# Editing a nanobody against a Desulfovibrio carrier domain

The target is a carrier domain-containing protein from Desulfovibrio, and the sequence here may be just one domain of it. The binding site is a largely hydrophobic helical surface with a neighbouring loop.

Target sequence: MQHNEFIDIFKDVIQSDSDIAMDSTLEGIEEWDSMAMMALIAYFDVKLGITVTFDQLHALKCVRDVALLVPGFEA

Starting nanobody: QVQLVESGGGLVQAGDSLRLSCAASGRTSEIRIMGWFRQAPGKERERVASILISNGRTDYADSVKGRFTISRDNAKRTLYLQMNTLKPEDTAVYYCAAYDSSLRFYWGQGTQVTVSS

Backbone model:
């Protein structure tokens, strides 16, 4: 999965139209909250077949950290 | 296409228990995760608990761990929140939420929980 493909998915899942890049801090994204995390957990389960927890997502710092959870993502 | 209706809120004393229910109707087969959120006056909405439908994994906010239990009855399409050892700081409107495979969130209208000291 390429960088721009992940960014599009990420923005869609968290319902954001902000200008987001791989090095964007999660804390700096207004839509990054428990709803966004709940949505990502469901997305990872349904589309990728992996279980991600709120504690794991809370520990992350930037968008790239989230992307690195995706199997086959090119860092 | 999913409707969520909460019930079971009320006025209770500190230390009491309450059980909230959330009845889901409509296209509920597409729901992937459900949860409870709450909003106290003047505060932002916060996550209380969630349950992943595929494997039943639960997550809780630190402020409610050990006191609250989320559960689901698949046959009845009902989500529950058992709230034990209630504290005044648990006072809030509690919302049921669901997220489906089409990336859509659904919210109930909320049920008021008031815990007096």

Numbering runs sequentially along each chain, without an antibody scheme. Initially, the binder's CDR1, CDR3 and framework cover the target helix from Ser34 to Val46, while CDR2 meets target Asp45 and the loop from Thr51 to Phe54. All structures and binding effects here come from computation rather than measurement.

## Tyr99Val

Problem: Binder Tyr99, in CDR3, rests on target Ala39 and Ala42. Is the binder with Tyr99Val predicted to be weaker or stronger?

Solution: Much stronger, and this candidate becomes the current lead. Val99 contacts target Met38 and Ala42, while binder Leu103 gains target Ala42 and Tyr43. A compact side chain probably lets CDR3 settle against the helix.

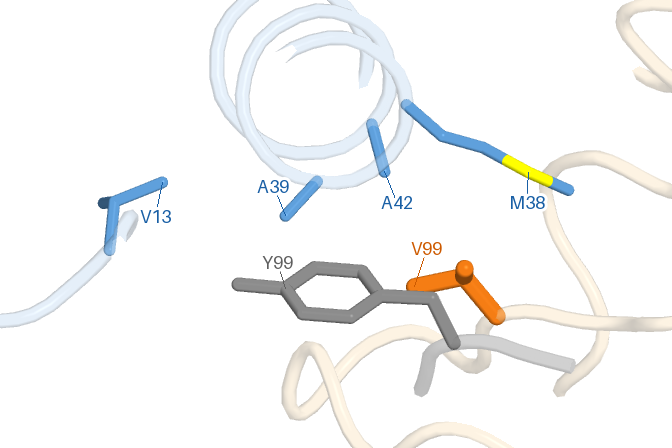
Tyr99Val, with the old side chain gray, the new one orange, and target residues including Met38, Ala39 and Ala42 blue. These views use one predicted model apiece and draw its polar contacts as dashes; only those that persist from model to model count as bonds in the text.

## Leu52Arg/Arg57Ser

Problem: In CDR2, binder Leu52 touches target Asp45 and Thr51, and binder Arg57 touches target Thr53. Is Leu52Arg/Arg57Ser positive, negative or null for predicted affinity?

Solution: Strongly negative, most likely. Arg52 adds a hydrogen bond to the target's Val52 backbone, but Ser57 has no stable contact and binder Asn55 loses its bond to target Thr51. The losses may outweigh the gain.

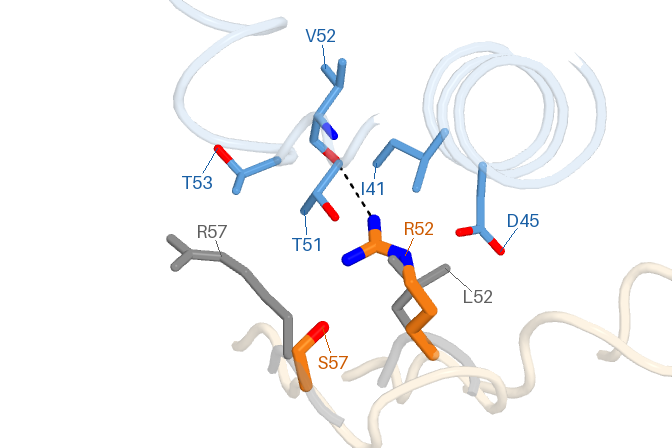
Leu52Arg/Arg57Ser beside target Asp45, Thr51, Val52 and Thr53.

## Val99Phe

Problem: Binder Val99 sits against target Met38 and Ala42. Should we expect Val99Phe to improve, impair or maintain binding?

Solution: It is predicted to impair binding greatly. Phe99 keeps target Met38 but trades Ala42 for Ala39, which binder Phe105 no longer reaches. Like the original tyrosine, this ring seems too bulky here.

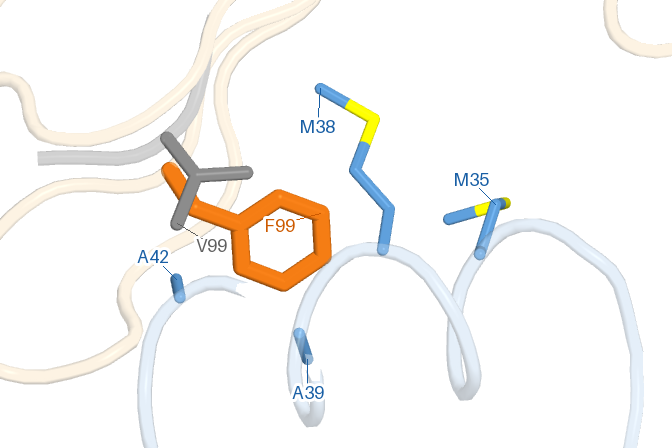
Val99Phe beside target Met38, Ala39 and Ala42.

## Asp59Tyr

Problem: Binder Asp59, in CDR2, touches target Phe54 and lies near the like charge of target Asp55. Asp59Tyr would impair recognition of the target: true?

Solution: True, predicted recognition falls sharply. Tyr59 contacts target Ile41, Thr53 and Phe54 and hydrogen-bonds to the Val52 backbone, while binder Phe105 loses target Ala39. These mostly favorable-looking changes do not explain the drop.

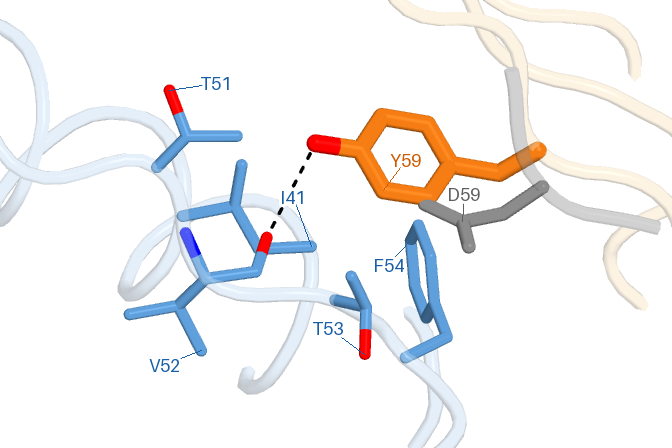
Asp59Tyr beside target Ile41, Val52, Thr53 and Phe54.

## Val99Pro/Ser101Gly

Problem: In CDR3, binder Val99 meets target Met38 and Ala42, and binder Ser101 meets target Val46. Does Val99Pro/Ser101Gly weaken or strengthen modelled binding?

Solution: It weakens it considerably. Pro99 keeps both contacts and adds target Ala39, but Gly101 only grazes target Val46 and Lys47. Proline restricts a backbone and glycine loosens it, so together they may disturb the loop's shape.

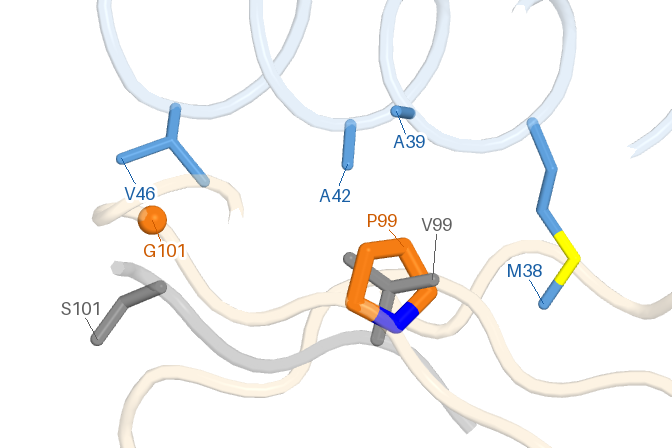
Val99Pro/Ser101Gly beside target Met38, Ala39, Ala42 and Val46.

## Ser54Pro/Leu103Ala

Problem: Binder Ser54, in CDR2, hydrogen-bonds to target Asp45, and binder Leu103, in CDR3, leans on target Ala42 and Tyr43. Is it correct that Ser54Pro/Leu103Ala outperforms the current lead?

Solution: No, it is predicted to underperform badly, and its placement on the target is uncertain. Proline removes a hydrogen-bonding hydroxyl and alanine removes hydrophobic surface, either of which could be costly.

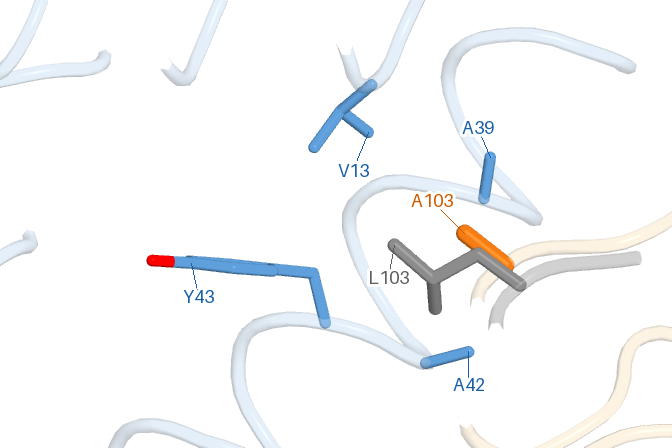
Leu103Ala with target Val13, Ala42 and Tyr43.

## Asn55Leu

Problem: Binder Asn55, in CDR2, hydrogen-bonds to target Thr51. Is predicted binding weaker or stronger with Asn55Leu?

Solution: Weaker. Leu55 still touches target Thr51, but its side chain cannot hydrogen-bond. This edge of the site probably suits a small polar group better than a hydrocarbon.

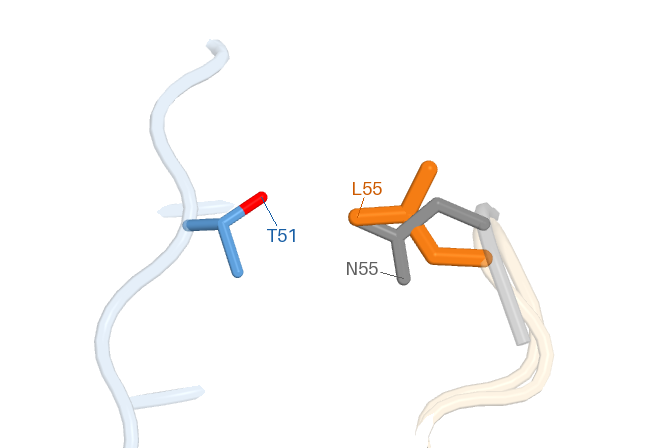
Asn55Leu beside target Thr51.

## Leu52Glu/Asn55Ser

Problem: Binder Leu52 lies against target Asp45 and Thr51, and binder Asn55 bonds to that same threonine. Does Leu52Glu/Asn55Ser rate as positive, negative or null for computed affinity?

Solution: Very negative, most likely. Glu52 only brushes target Ile41 and Val52, Ser55 has no lasting contact, and binder Ser54 loses its bond to target Asp45. Repulsion between the new glutamate and that aspartate may push CDR2 away.

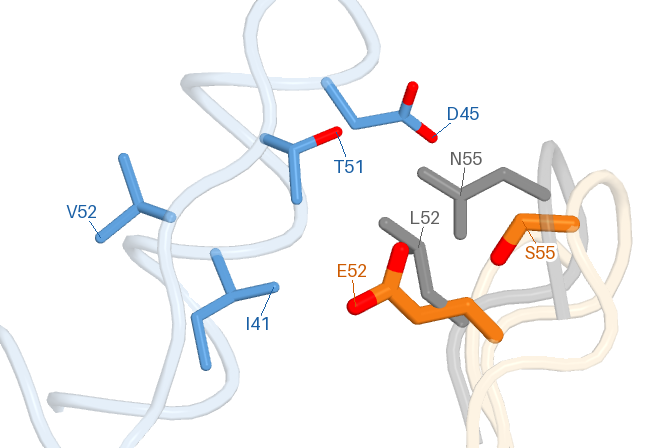
Leu52Glu/Asn55Ser with target Ile41, Asp45, Thr51 and Val52.

## Ile53Leu/Asn55Asp/Val99Phe

Problem: Binder Ile53, in CDR2, has no consistent target contact, while Asn55 bonds to target Thr51 and Val99 touches target Met38 and Ala42. Does Ile53Leu/Asn55Asp/Val99Phe improve, impair or maintain binding?

Solution: It is expected to impair binding severely, and no reliable arrangement of the complex emerges. Val99Phe is damaging alone and may be enough to explain this, though the other edits could contribute.

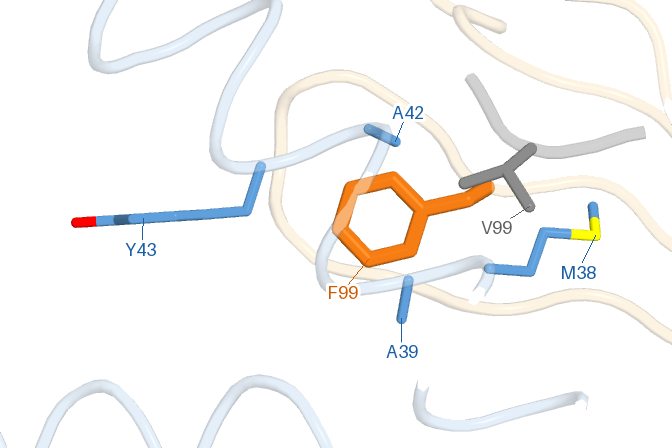
Val99Phe with target Met38, Ala39, Ala42 and Tyr43.

## Val99Ile

Problem: Binder Val99 nestles against target Met38 and Ala42. Is it true that Val99Ile would impair recognition?

Solution: Not true; predicted recognition stays about steady, and the current lead keeps valine. Ile99 holds both contacts and picks up target Ala39 as binder Phe105 loses it. Isoleucine, like valine, branches at its beta carbon, a shape that seems to fit here.

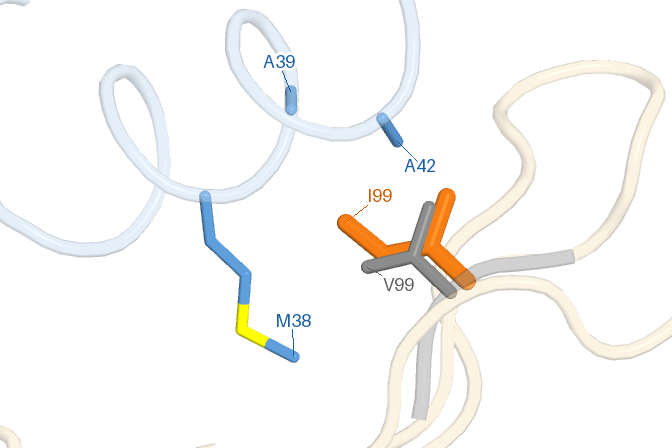
Val99Ile beside target Met38, Ala39 and Ala42.

## Ser50Gly/Leu52Ile/Leu103Gln

Problem: Binder Ser50, in CDR2, skims target Phe54, while Leu52 contacts target Asp45 and Thr51, and Leu103 contacts target Ala42 and Tyr43. Does Ser50Gly/Leu52Ile/Leu103Gln weaken or strengthen binding?

Solution: It greatly weakens predicted binding, leaving no trustworthy pose to inspect. A polar glutamine may suit the hydrophobic patch poorly, but the three effects cannot be separated.

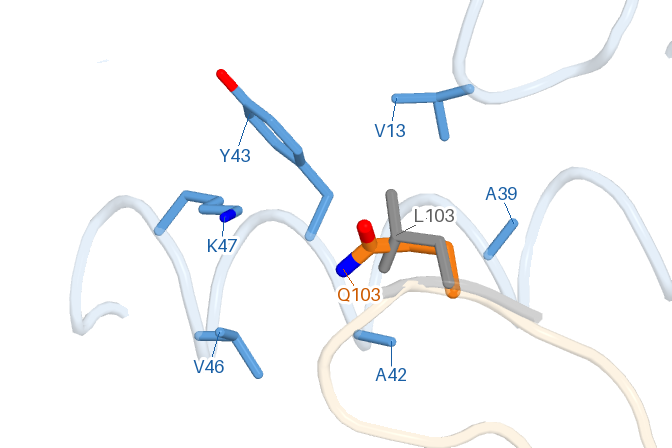
Leu103Gln with target Val13, Ala42 and Tyr43.

## Asn55Tyr

Problem: Binder Asn55 makes its hydrogen bond to target Thr51. Is it correct to expect Asn55Tyr to outperform the current lead?

Solution: No, it is predicted to fall far short. Tyr55 rests on target Thr51 without the bond, and binder Arg47 loses target Ser34. As with leucine, a larger, greasier side chain appears to be a poor substitute.

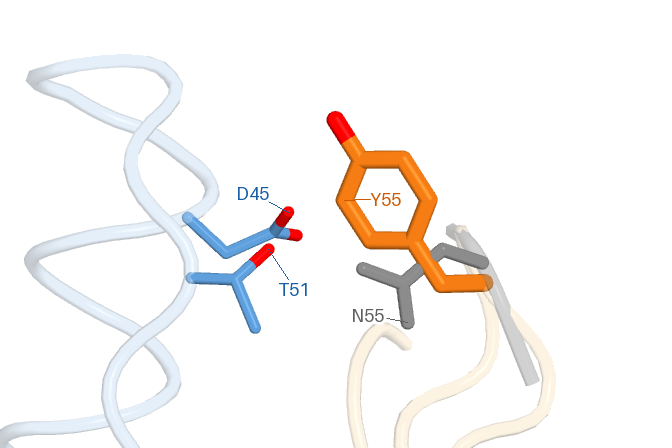
Asn55Tyr beside target Asp45 and Thr51.

## Ser50Thr/Arg57Thr

Problem: Binder Ser50 hardly reaches target Phe54, and binder Arg57 lies on target Thr53. Is the binder with Ser50Thr/Arg57Thr predicted to be weaker or stronger?

Solution: Stronger, and both edits join Tyr99Val in the current lead. Thr50 contacts target Met38 and Phe54, while Thr57 touches target Thr51. The extra methyl at position 50 plausibly fills a hydrophobic gap, although neither edit is tested alone.

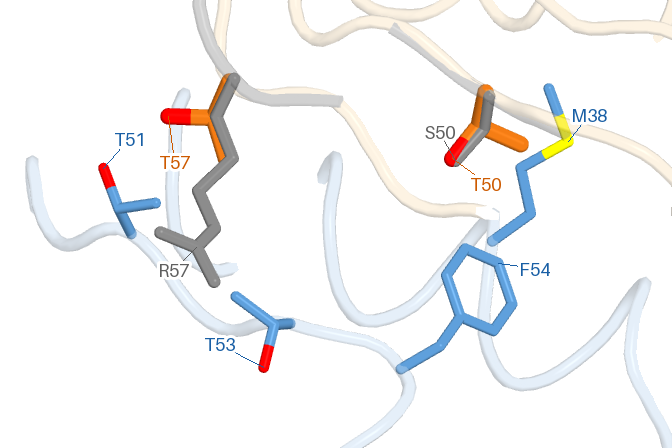
Ser50Thr/Arg57Thr beside target Met38, Thr51, Thr53 and Phe54.

## Asn55Asp/Leu103Val/Phe105Tyr

Problem: Binder Asn55 bonds to target Thr51. In CDR3, Leu103 now touches target Val13, Ala42 and Tyr43, and Phe105 covers target Met35, Met38 and Ala39. Is Asn55Asp/Leu103Val/Phe105Tyr positive, negative or null for predicted affinity?

Solution: Null, most likely, so the current lead stands. Tyr105 hydrogen-bonds to the target's Val13 backbone, but Asp55 gives up the bond to target Thr51, and Val103 exchanges target Ala42 for Ala39. Gains and losses may cancel.

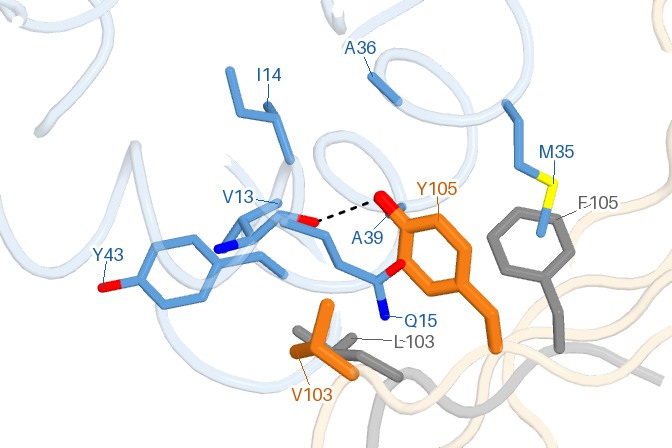
Leu103Val/Phe105Tyr beside target Val13, Gln15, Met35, Ala39 and Tyr43.

## Asp59Asn/Ala97Arg/Phe105Tyr

Problem: Binder Asp59 now touches target Thr53 and Phe54, bonding to the latter's backbone. In CDR3, Ala97 grazes target Met38, and Phe105 covers target Met35, Met38 and Ala39. Does Asp59Asn/Ala97Arg/Phe105Tyr improve, impair or maintain binding?

Solution: The prediction is a large impairment. Tyr105 again bonds to target Val13, but Asn59 loses its backbone bond, and Arg97 presses against target Met35 and Met38. Burying a charge among methionines is one plausible cause.

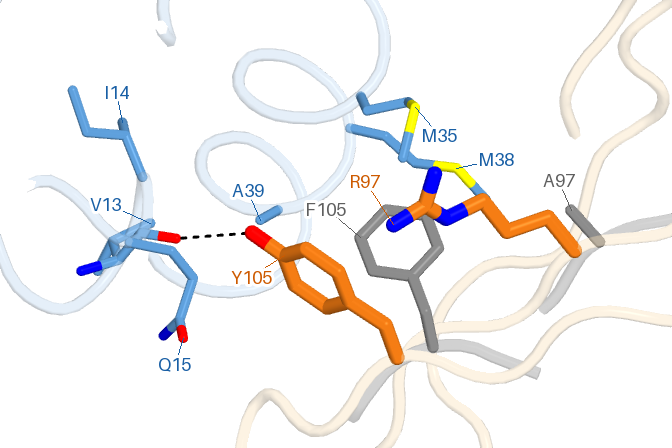
Ala97Arg/Phe105Tyr beside target Val13, Gln15, Met35 and Met38.

## Ser54His/Val99Leu

Problem: Binder Ser54 bonds to target Asp45, and binder Val99 meets target Met38 and Ala42. Ser54His/Val99Leu would impair recognition: true?

Solution: True, modelled recognition suffers greatly. His54 keeps the bond, but Leu99 trades target Ala42 for Ala39, and binder Thr50 loses target Met38. Leucine's lack of beta branching may matter, as may histidine's bulk.

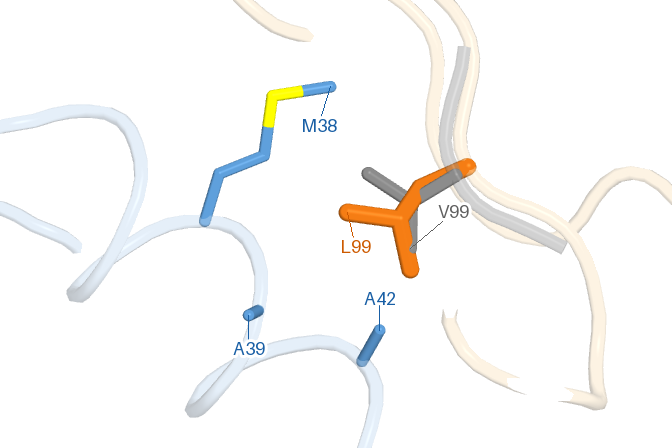
Val99Leu beside target Met38, Ala39 and Ala42.

## Arg32Met

Problem: Binder Arg32, in CDR1, rests on target Val46. Does Arg32Met weaken or strengthen predicted binding?

Solution: It weakens it. Met32 touches target Ala42 as well as Val46, but binder Asn55 and Thr57 both lose target Thr51. In this setting, the added packing may not repay the loosening of CDR2.

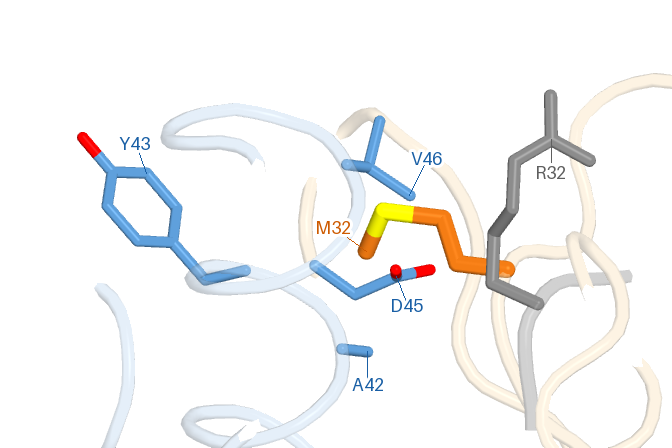
Arg32Met beside target Ala42 and Val46.

## Leu52Phe/Ser54Asn/Phe105Ile

Problem: Binder Leu52 touches target Asp45 and Thr51, Ser54 bonds to that aspartate, and Phe105 spans target Met35, Met38 and Ala39. Is it correct that Leu52Phe/Ser54Asn/Phe105Ile outperforms the current lead?

Solution: No, it is predicted to underperform by a wide margin. Phe52 adds target Ile41 and Asn54 preserves the hydrogen bond, but Ile105 makes no stable contact. Losing the ring at 105 is a likely cause, though no candidate isolates it.

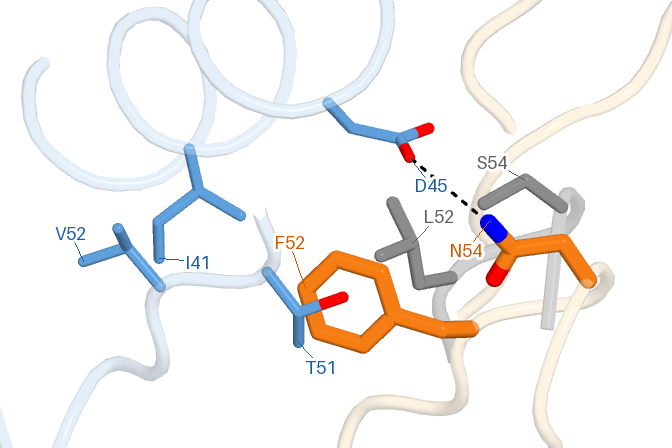
Leu52Phe/Ser54Asn beside target Ile41, Asp45 and Thr51.

## Arg32Met/Asp59Tyr/Leu103Tyr

Problem: Binder Arg32 touches target Val46, Asp59 holds target Thr53 and Phe54 near the target's Asp55, and Leu103 meets target Val13, Ala42 and Tyr43. Is predicted binding weaker or stronger with Arg32Met/Asp59Tyr/Leu103Tyr?

Solution: Stronger, and this candidate becomes the current lead. The binder shifts on the target, with Met32 against target Ala42 and Val46. Tyr59 removes the like-charge pairing, contacts target Ile41, Thr53 and Phe54, and bonds to the target's Val52 backbone. Tyr103 spreads over target Asp12, Val13 and Tyr43, with a backbone hydrogen bond to target Gln15.

Arg32Met alone lowers predicted binding, as does Asp59Tyr on an earlier lead, and Leu103Tyr is never tried alone. The shifted pose may let the three fit together, so the credit belongs to the combination.

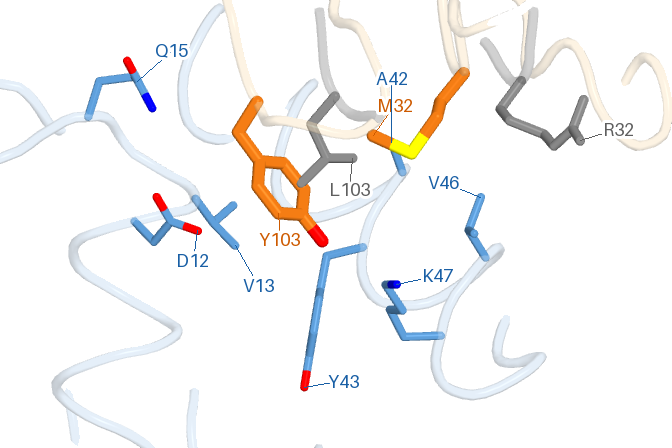
Arg32Met/Leu103Tyr beside target Asp12, Val13, Gln15, Ala42, Tyr43 and Val46.

## Arg32Met/Ser50Thr/Arg57Thr/Asp59Tyr/Tyr99Val/Leu103Tyr

The best design overall carries these six edits. It is predicted to bind far better than the starting nanobody, and its interface is modelled with confidence.

Final sequence: QVQLVESGGGLVQAGDSLRLSCAASGRTSEIMIMGWFRQAPGKERERVATILISNGTTYYADSVKGRFTISRDNAKRTLYLQMNTLKPEDTAVYYCAAVDSSYRFYWGQGTQVTVSS

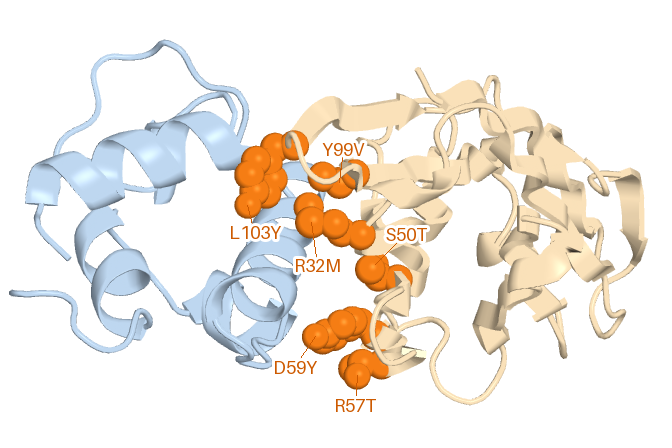
The final complex, with the target pale blue, the binder pale orange and side chains that differ from the start as orange spheres.

## What this target wants from a binder

The predictions favor close hydrophobic cover of target Met35, Met38, Ala39, Ile41 and Ala42, supplied largely by binder Ile33, Phe37, Val99, Phe105 and Trp107. The clearest preference is for a compact, beta-branched residue at binder position 99, either valine or isoleucine. Combined edits also point to an aromatic ring at 105 and a small residue at 97.

In the binder's CDR2, they favor a hydrophobic residue at 52, a hydrogen-bond donor such as serine at 54 facing target Asp45, a small polar residue at 55, and threonines at 50 and 57 as a pair. Tyrosines at 59 and 103 reach opposite edges of the site and are favored as a set with Met32.

They disfavor rings at binder position 99 and leucine or tyrosine at 55. Candidates with a charge at 52 or 97, proline at 54 or 99, or alanine or glutamine at 103 also fare poorly, though always alongside other edits. Extra contacts alone do not ensure better predicted binding, and an edit that loses by itself can still belong to a favored combination.